Nanobody variants against glutaredoxin

The target is glutaredoxin: MPKVILLYASWCHNCPKAEKIWRDLKEEHEFEYEEVDVESEEGQKIAQEYSVMAVPTTVIDGEVAFIGIPSKDEALESIK

The starting binder is a nanobody of 118 residues: EVQLVESGGGLVQPGGSLRLSCAASGFSFDDFWMSWVRQAPGKGLEWIGRIRPDGVTKYNPSLQSLVTISRDNSKNTLYLQMNSLRAEDTATYYCARIYFNTDRADYWGQGTTVTVSS

The predicted pose of the binder on its target:
Amino acid sequence: MPKVILLYASWCHNCPKAEKIWRDLKEEHEFEYEEVDVESEEGQKIAQEYSVMAVPTTVIDGEVAFIGIPSKDEALESIK
Amino acid sequence: EVQLVESGGGLVQPGGSLRLSCAASGFSFDDFWMSWVRQAPGKGLEWIGRIRPDGVTKYNPSLQSLVTISRDNSKNTLYLQMNSLRAEDTATYYCARIYFNTDRADYWGQGTTVTVSS
């Protein structure tokens, strides 16, 4: 079962759009899902570990999968 | 192929003003923090300031009265407005894509040269 982490920030205009895509998918599919504020201690460790430079960014099973807002189709494919 | 191309440099008289542009391509510009830095001849890099994706800025305190950084995300363009230019502002000016609120950059352009001279 994939583990999906969405990095976001309160100042991030595009983050609500990415959140909606992942939350909608979570309603219909089985995967672990976590939203992490990039400015939090946990978020900073993740961003440093994977060299994340922008939000929203999606990390799946320890690899950067999407930088920016994913398409719904691409996001669905990534969790199969 | 991330590209950052600075333009708008040239010769300007002391007391003059100049607006530099940085055209970005190859990445989602509106998601990235950006900065301006400069290098005077024979000197090290000097940080000018940075701008968050939503437009919130921070400046080098020694320069903040002289400069304004802005961005137009619909045009993938970063700007530097400089006013009341002095001879010591003669430098090559670079835009950079940076890691959030840091001075670490992964890409910067070739720069545009500003010469302030009588």
């Amino acid at each position: 079962m994939p583990k999906v982490i969405l990095l976001y920030a309160s100042w991030c205009h595009n983050c609500p759009k990415a959140e909606k895509i992942w939350r909608d998918l979570k309603e219909e599919h089985e995967f672990e899902y976590e939203e992490v504020d990039v400015e939090s201690e946990e978020g900073q460790k993740i961003a440093q570990e994977y060299s994340v430079m922008a939000v929203p960014t999606t990390v799946i099973d320890g690899e950067v999968a999407f930088i920016g807002i994913p398409s719904k189709d691409e996001a669905l494919e990534s969790i199969k | 192929e991330v590209q950052l191309v600075e333009s708008g440099g040239g010769l300007v008289q002391p007391g003059g003003s100049l607006r530099l542009s940085c055209a970005a391509s190859g990445f989602s510009f509106d998601d990235f923090w950006m900065s301006w830095v400069r290098q005077a001849p024979g000197k090290g890099l000097e940080w000018i300031g940075r701008i968050r994706p939503d437009g919130v800025t921070k400046y080098n305190p020694s320069l903040q009265s002289l400069v304004t950084i802005s961005r137009d995300n619909s045009k993938n363009t970063l700007y530097l407005q400089m006013n009341s230019l002095r001879a010591e502002d003669t430098a090559t000016y670079y835009c950079a894509r940076i890691y959030f609120n840091t001075d670490r950059a992964d890409y910067w352009g070739q720069g545009t040269t500003v010469t302030v001279s009588s």

The site consists mostly of target loop residues, including W11, V38, the stretch from S51 to P56, and G68, together with N14 and A47 in helices and I67 in a strand. At the start, the binder's CDR1 reaches target W11, N14, M53 and A54, its CDR2 rests against W11, and its CDR3 covers V38 and S51 to V55.

Residues are numbered sequentially along each chain, not by an antibody scheme. All structures and binding outcomes here come from computation, and none has been measured.

Binder F32, in CDR1, lies against target M53 and A54. What does F32R do to the starting design?

The calculation disfavors it, so the starting design remains the baseline, the design against which a new variant is judged. No reliable bound structure emerges. A flexible, charged side chain is probably a poor substitute for an aromatic ring on this nonpolar patch.

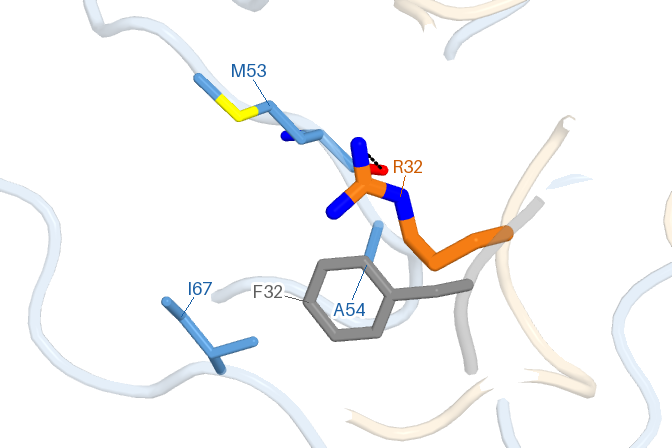
Binder mutation F32R beside target M53, A54 and I67, with the old side chain in gray, the new one in orange and target residues in blue. These views use one predicted model apiece and draw its polar contacts as dashes; the discussion ignores those that don't recur across predictions.

In CDR3, binder Y99 contacts target S51 and M53. How does Y99N fare?

This variant is disfavored, and Y99 stays. The model cannot place the binder with confidence. Asparagine can form hydrogen bonds, but it likely lacks the broad surface that tyrosine lays against the target loop.

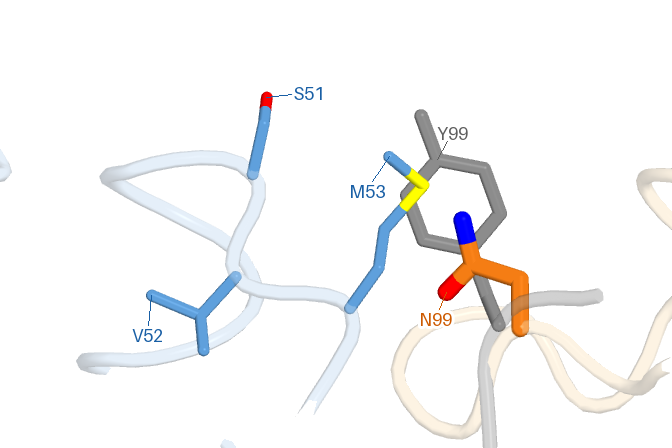
Binder mutation Y99N with target S51, V52 and M53.

Binder D31, in CDR1, forms a hydrogen bond with target N14. What follows from D31L?

The calculation strongly favors it, and D31L enters the baseline. The hydrogen bond is gone, and leucine rests against target I67 instead. Covering that hydrophobic side chain is plausibly worth more than a polar contact that must compete with water.

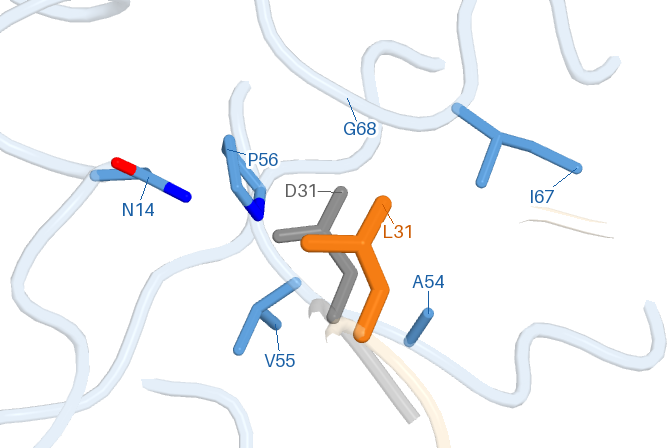
Binder mutation D31L with target N14, A54, V55, P56, I67 and G68.

With binder L31 now against target I67, how does its isomer compare in L31I?

Isoleucine is disfavored, so leucine is retained. I31 still touches target I67 and also reaches A54, so the contacts alone do not explain the result. Branching next to the backbone may make the fit less comfortable.

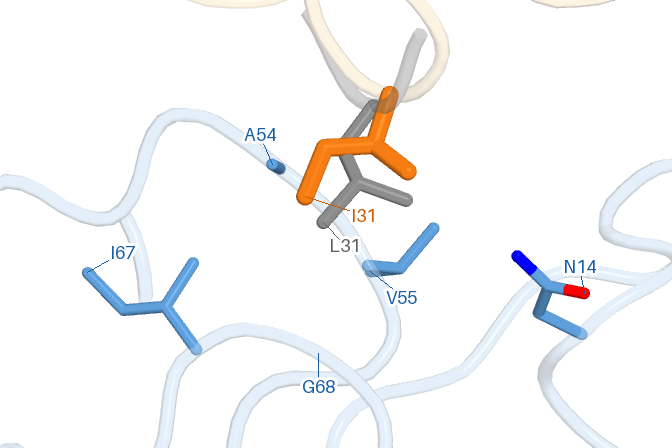
Binder mutation L31I with target N14, A54, V55, I67 and G68.

Binder D54, in CDR2, only grazes target W11. What is the effect of D54N?

It is heavily disfavored by the calculation, and D54 is kept. The variant has no dependable placement on the target. So faint a contact does not account for so large an effect, though the charge might help organize CDR2, where binder R52 and P53 meet target W11.

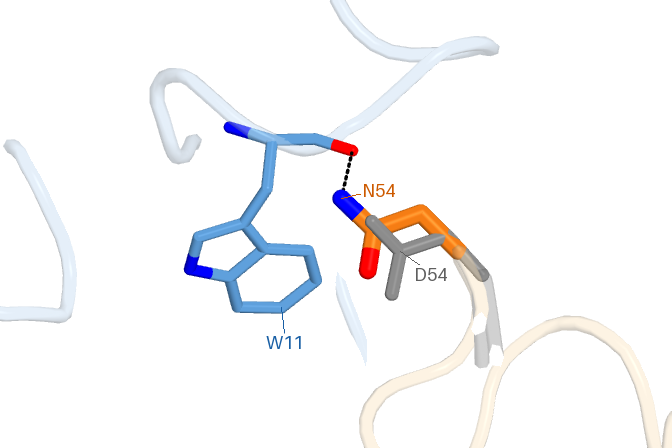
Binder mutation D54N with target W11.

Binder I98, in CDR3, makes only marginal contact with target M53. What happens with I98F?

The variant is strongly disfavored and is set aside. Its bound arrangement is uncertain, leaving no new contacts to interpret. One possibility is that I98 supports the shape of CDR3 in a space that cannot take a phenyl ring.

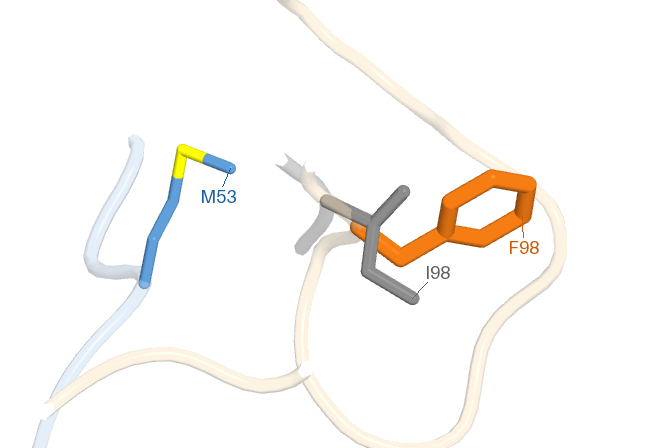
Binder mutation I98F with target M53.

Its CDR3 neighbor, binder R97, leans on target M53. How does R97Y compare with the baseline?

The calculation disfavors it by a wide margin, and arginine stays. No trustworthy complex is predicted. Arginine's long, flexible chain may fit alongside the methionine in a way that a rigid ring cannot.

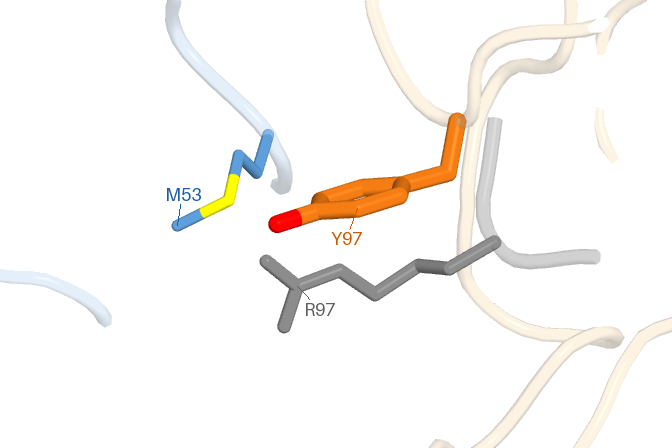
Binder mutation R97Y with target M53.

What about R97I, which puts an aliphatic side chain where binder R97 meets target M53?

This too is strongly disfavored, leaving the baseline unchanged. I97 still contacts target M53, and binder Y99 gains a contact with target V52, so the contacts do not explain the drop. Taken with R97Y, it suggests that arginine's length or charge matters beyond simple nonpolar contact.

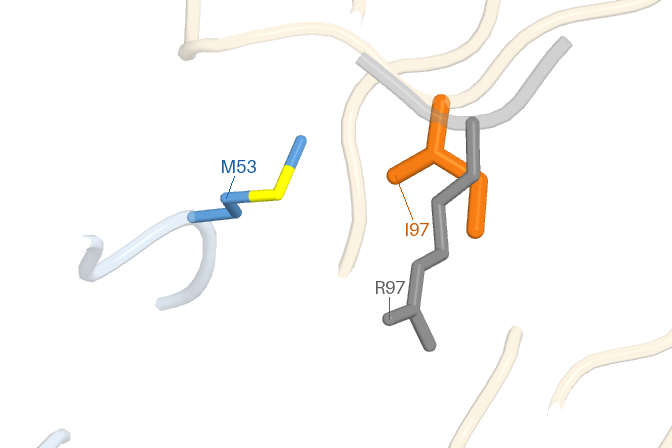
Binder mutation R97I with target M53.

Binder F100, in CDR3, sits among target V38, A47, V52, M53, A54 and V55 in the baseline. What does F100M bring?

Methionine is disfavored, and F100 is retained. M100 keeps target V38, V52, M53 and A54 but loses A47 and V55. Elsewhere, binder R52 gains a salt bridge to target E39 and binder D54 settles against target W11, while binder W33 loses its contact with W11 and binder R97 parts from target M53. The slimmer side chain probably fills this hydrophobic hollow less fully and lets the binder shift.

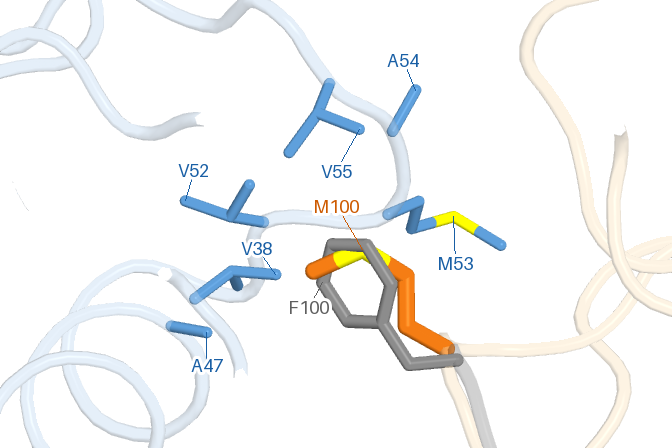
Binder mutation F100M with target V38, A47, V52, M53, A54 and V55.

How does the same hollow around binder F100 respond to F100R?

The calculation sharply disfavors this variant, so phenylalanine stays again. The model finds no convincing way to dock it. Burying a charge among valines, alanines and a methionine is likely to be costly.

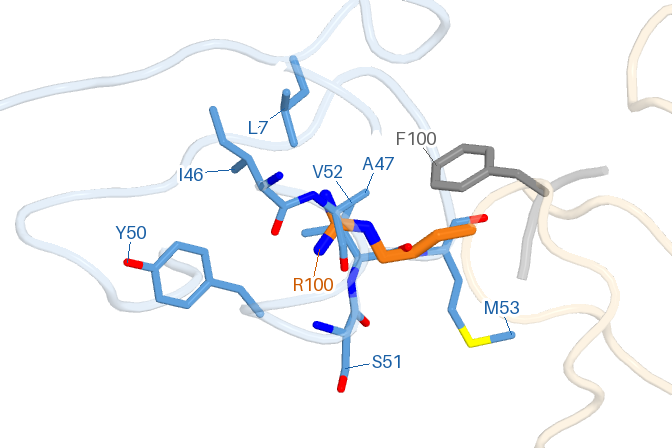
Binder mutation F100R, laid onto the earlier design's pose, with target L7, I46, A47, Y50, S51, V52 and M53.

Back in CDR1, binder L31 touches target I67. What is the result of L31V?

Valine is strongly disfavored, and the baseline keeps leucine. The binder's position on the target is left unresolved. Valine branches next to the backbone, as isoleucine does, and is also shorter, so it may struggle to reach target I67.

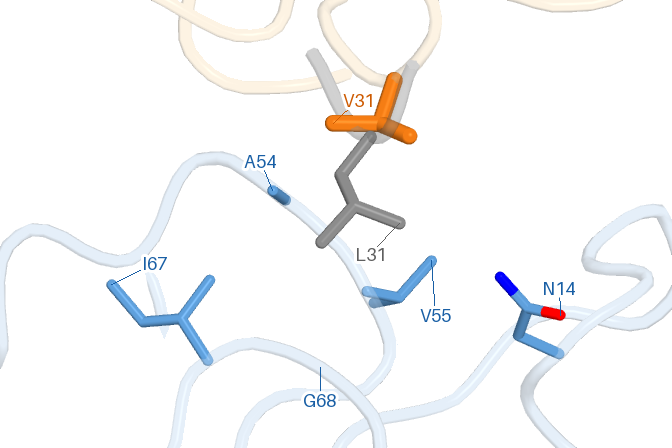
Binder mutation L31V with target N14, A54, V55, I67 and G68.

Binder Y99 lies along target S51 and M53. Where does Y99L stand?

It is disfavored by a large margin and is not carried forward. No reliable structure of the complex results. Since neither polar asparagine nor nonpolar leucine matches tyrosine, its flat ring, its hydroxyl or both probably matter here.

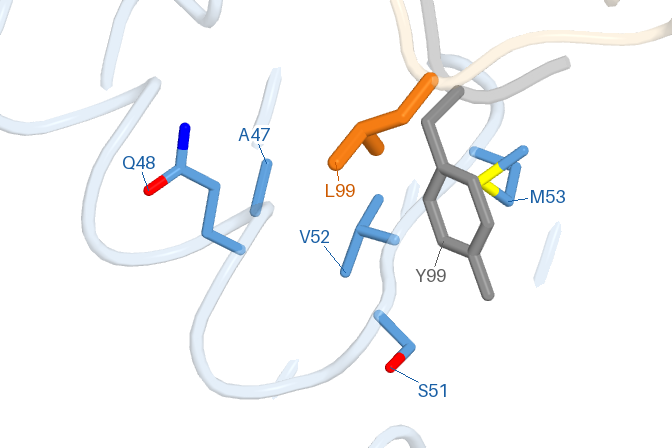
Binder mutation Y99L with target A47, Q48, S51, V52 and M53.

The ring of binder F32 covers target M53 and A54. What does F32Y change?

The calculation favors it, and F32Y joins D31L in the baseline. Y32 touches the same target residues, so the contacts do not reveal the source of the gain. The ring presumably preserves the packing, while the hydroxyl may suit a partly exposed edge of the interface.

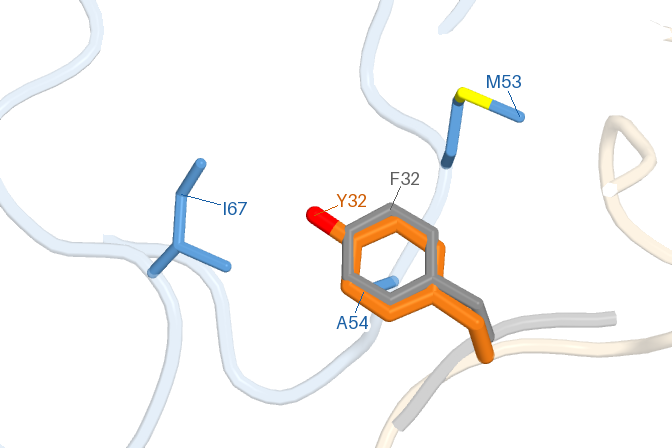
Binder mutation F32Y with target M53, A54 and I67.

In this baseline, binder L31 still meets target I67. How does L31Y turn out?

Tyrosine is disfavored here, and L31 remains. Y31 contacts target N14, P56 and G68 but gives up I67. The larger side chain seems to be steered onto neighboring surface that does not make up for the lost hydrophobic contact.

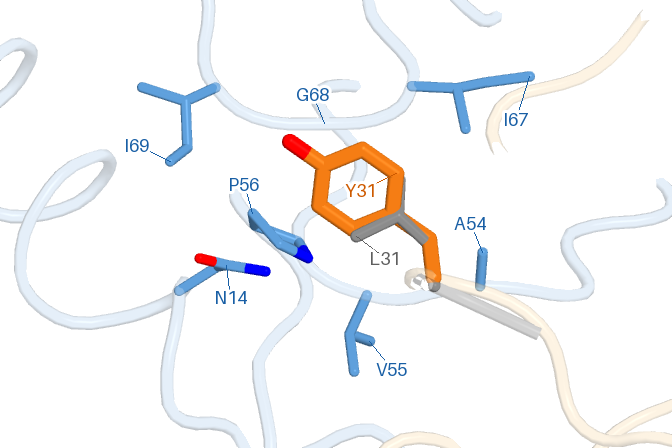
Binder mutation L31Y with target N14, A54, V55, P56, I67, G68 and I69.

And what if L31W replaces the binder leucine that touches target I67?

The calculation strongly disfavors it, so leucine is kept. The variant cannot be positioned with any certainty. Tryptophan is probably too bulky for this spot, consistent with a position that selects for shape as well as hydrophobicity.

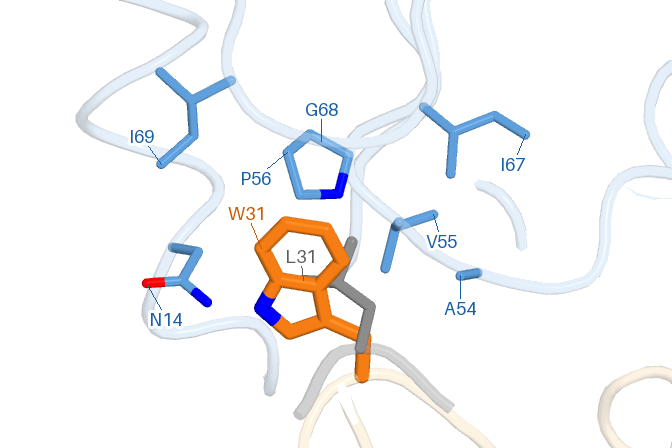
Binder mutation L31W with target N14, A54, V55, P56, I67, G68 and I69.

Binder N101, in CDR3, has no persistent contact with the target. What comes of N101D?

The variant is favored by the calculation and becomes the baseline. D101 makes no lasting target contact either, so direct contacts offer no explanation. The negative charge may steady CDR3 or alter longer-range electrostatics.

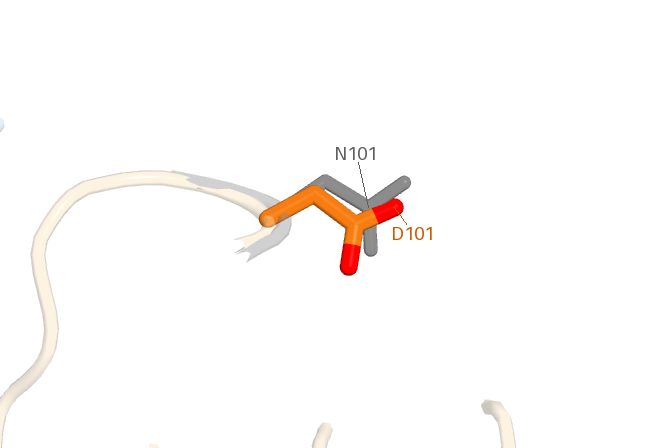
Binder mutation N101D, with no target residue close enough to be drawn.

The best design overall is D31L+F32Y+N101D. The calculation strongly favors it over the start and predicts its interface with confidence.

Its sequence is: EVQLVESGGGLVQPGGSLRLSCAASGFSFDLYWMSWVRQAPGKGLEWIGRIRPDGVTKYNPSLQSLVTISRDNSKNTLYLQMNSLRAEDTATYYCARIYFDTDRADYWGQGTTVTVSS

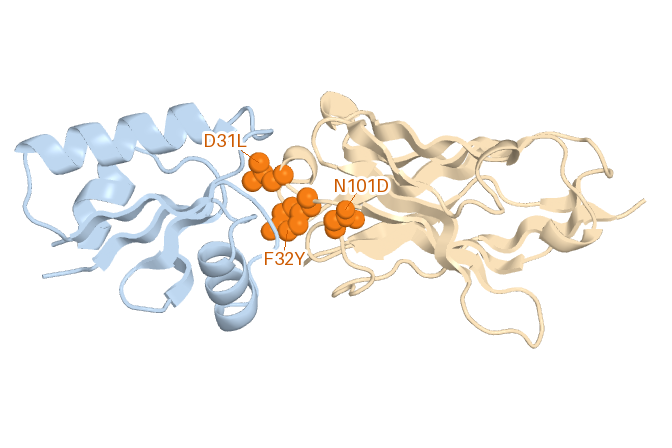
The whole final complex, with the target in pale blue, the binder in pale orange and the side chains that differ from the start as orange spheres.

Against this target, the predictions favor a binder that surrounds the loop bearing target M53 with closely fitting, largely aromatic side chains. They prefer phenylalanine at binder position 100 for the hollow formed by target V38 and V52 to V55, tyrosine at 99 against target S51 and M53, and tyrosine at 32 over target M53 and A54. Arginine is preferred at binder 97 beside target M53, and leucine at 31 against target I67. Binder W33, R52 and P53 on target W11, and binder D106 on target M53, complete the modelled interface, although no variant tests them.

The predictions also favor aspartate over asparagine at binder 54 and 101, and isoleucine over phenylalanine at 98, even though these positions make little or no contact with the target. They argue against arginine at the nonpolar contacts of binder 32 and 100, against giving up the rings at 99 and 100, and against tyrosine or isoleucine at 97. At 31, aspartate, β-branched side chains and large aromatic rings are all predicted to serve less well than leucine.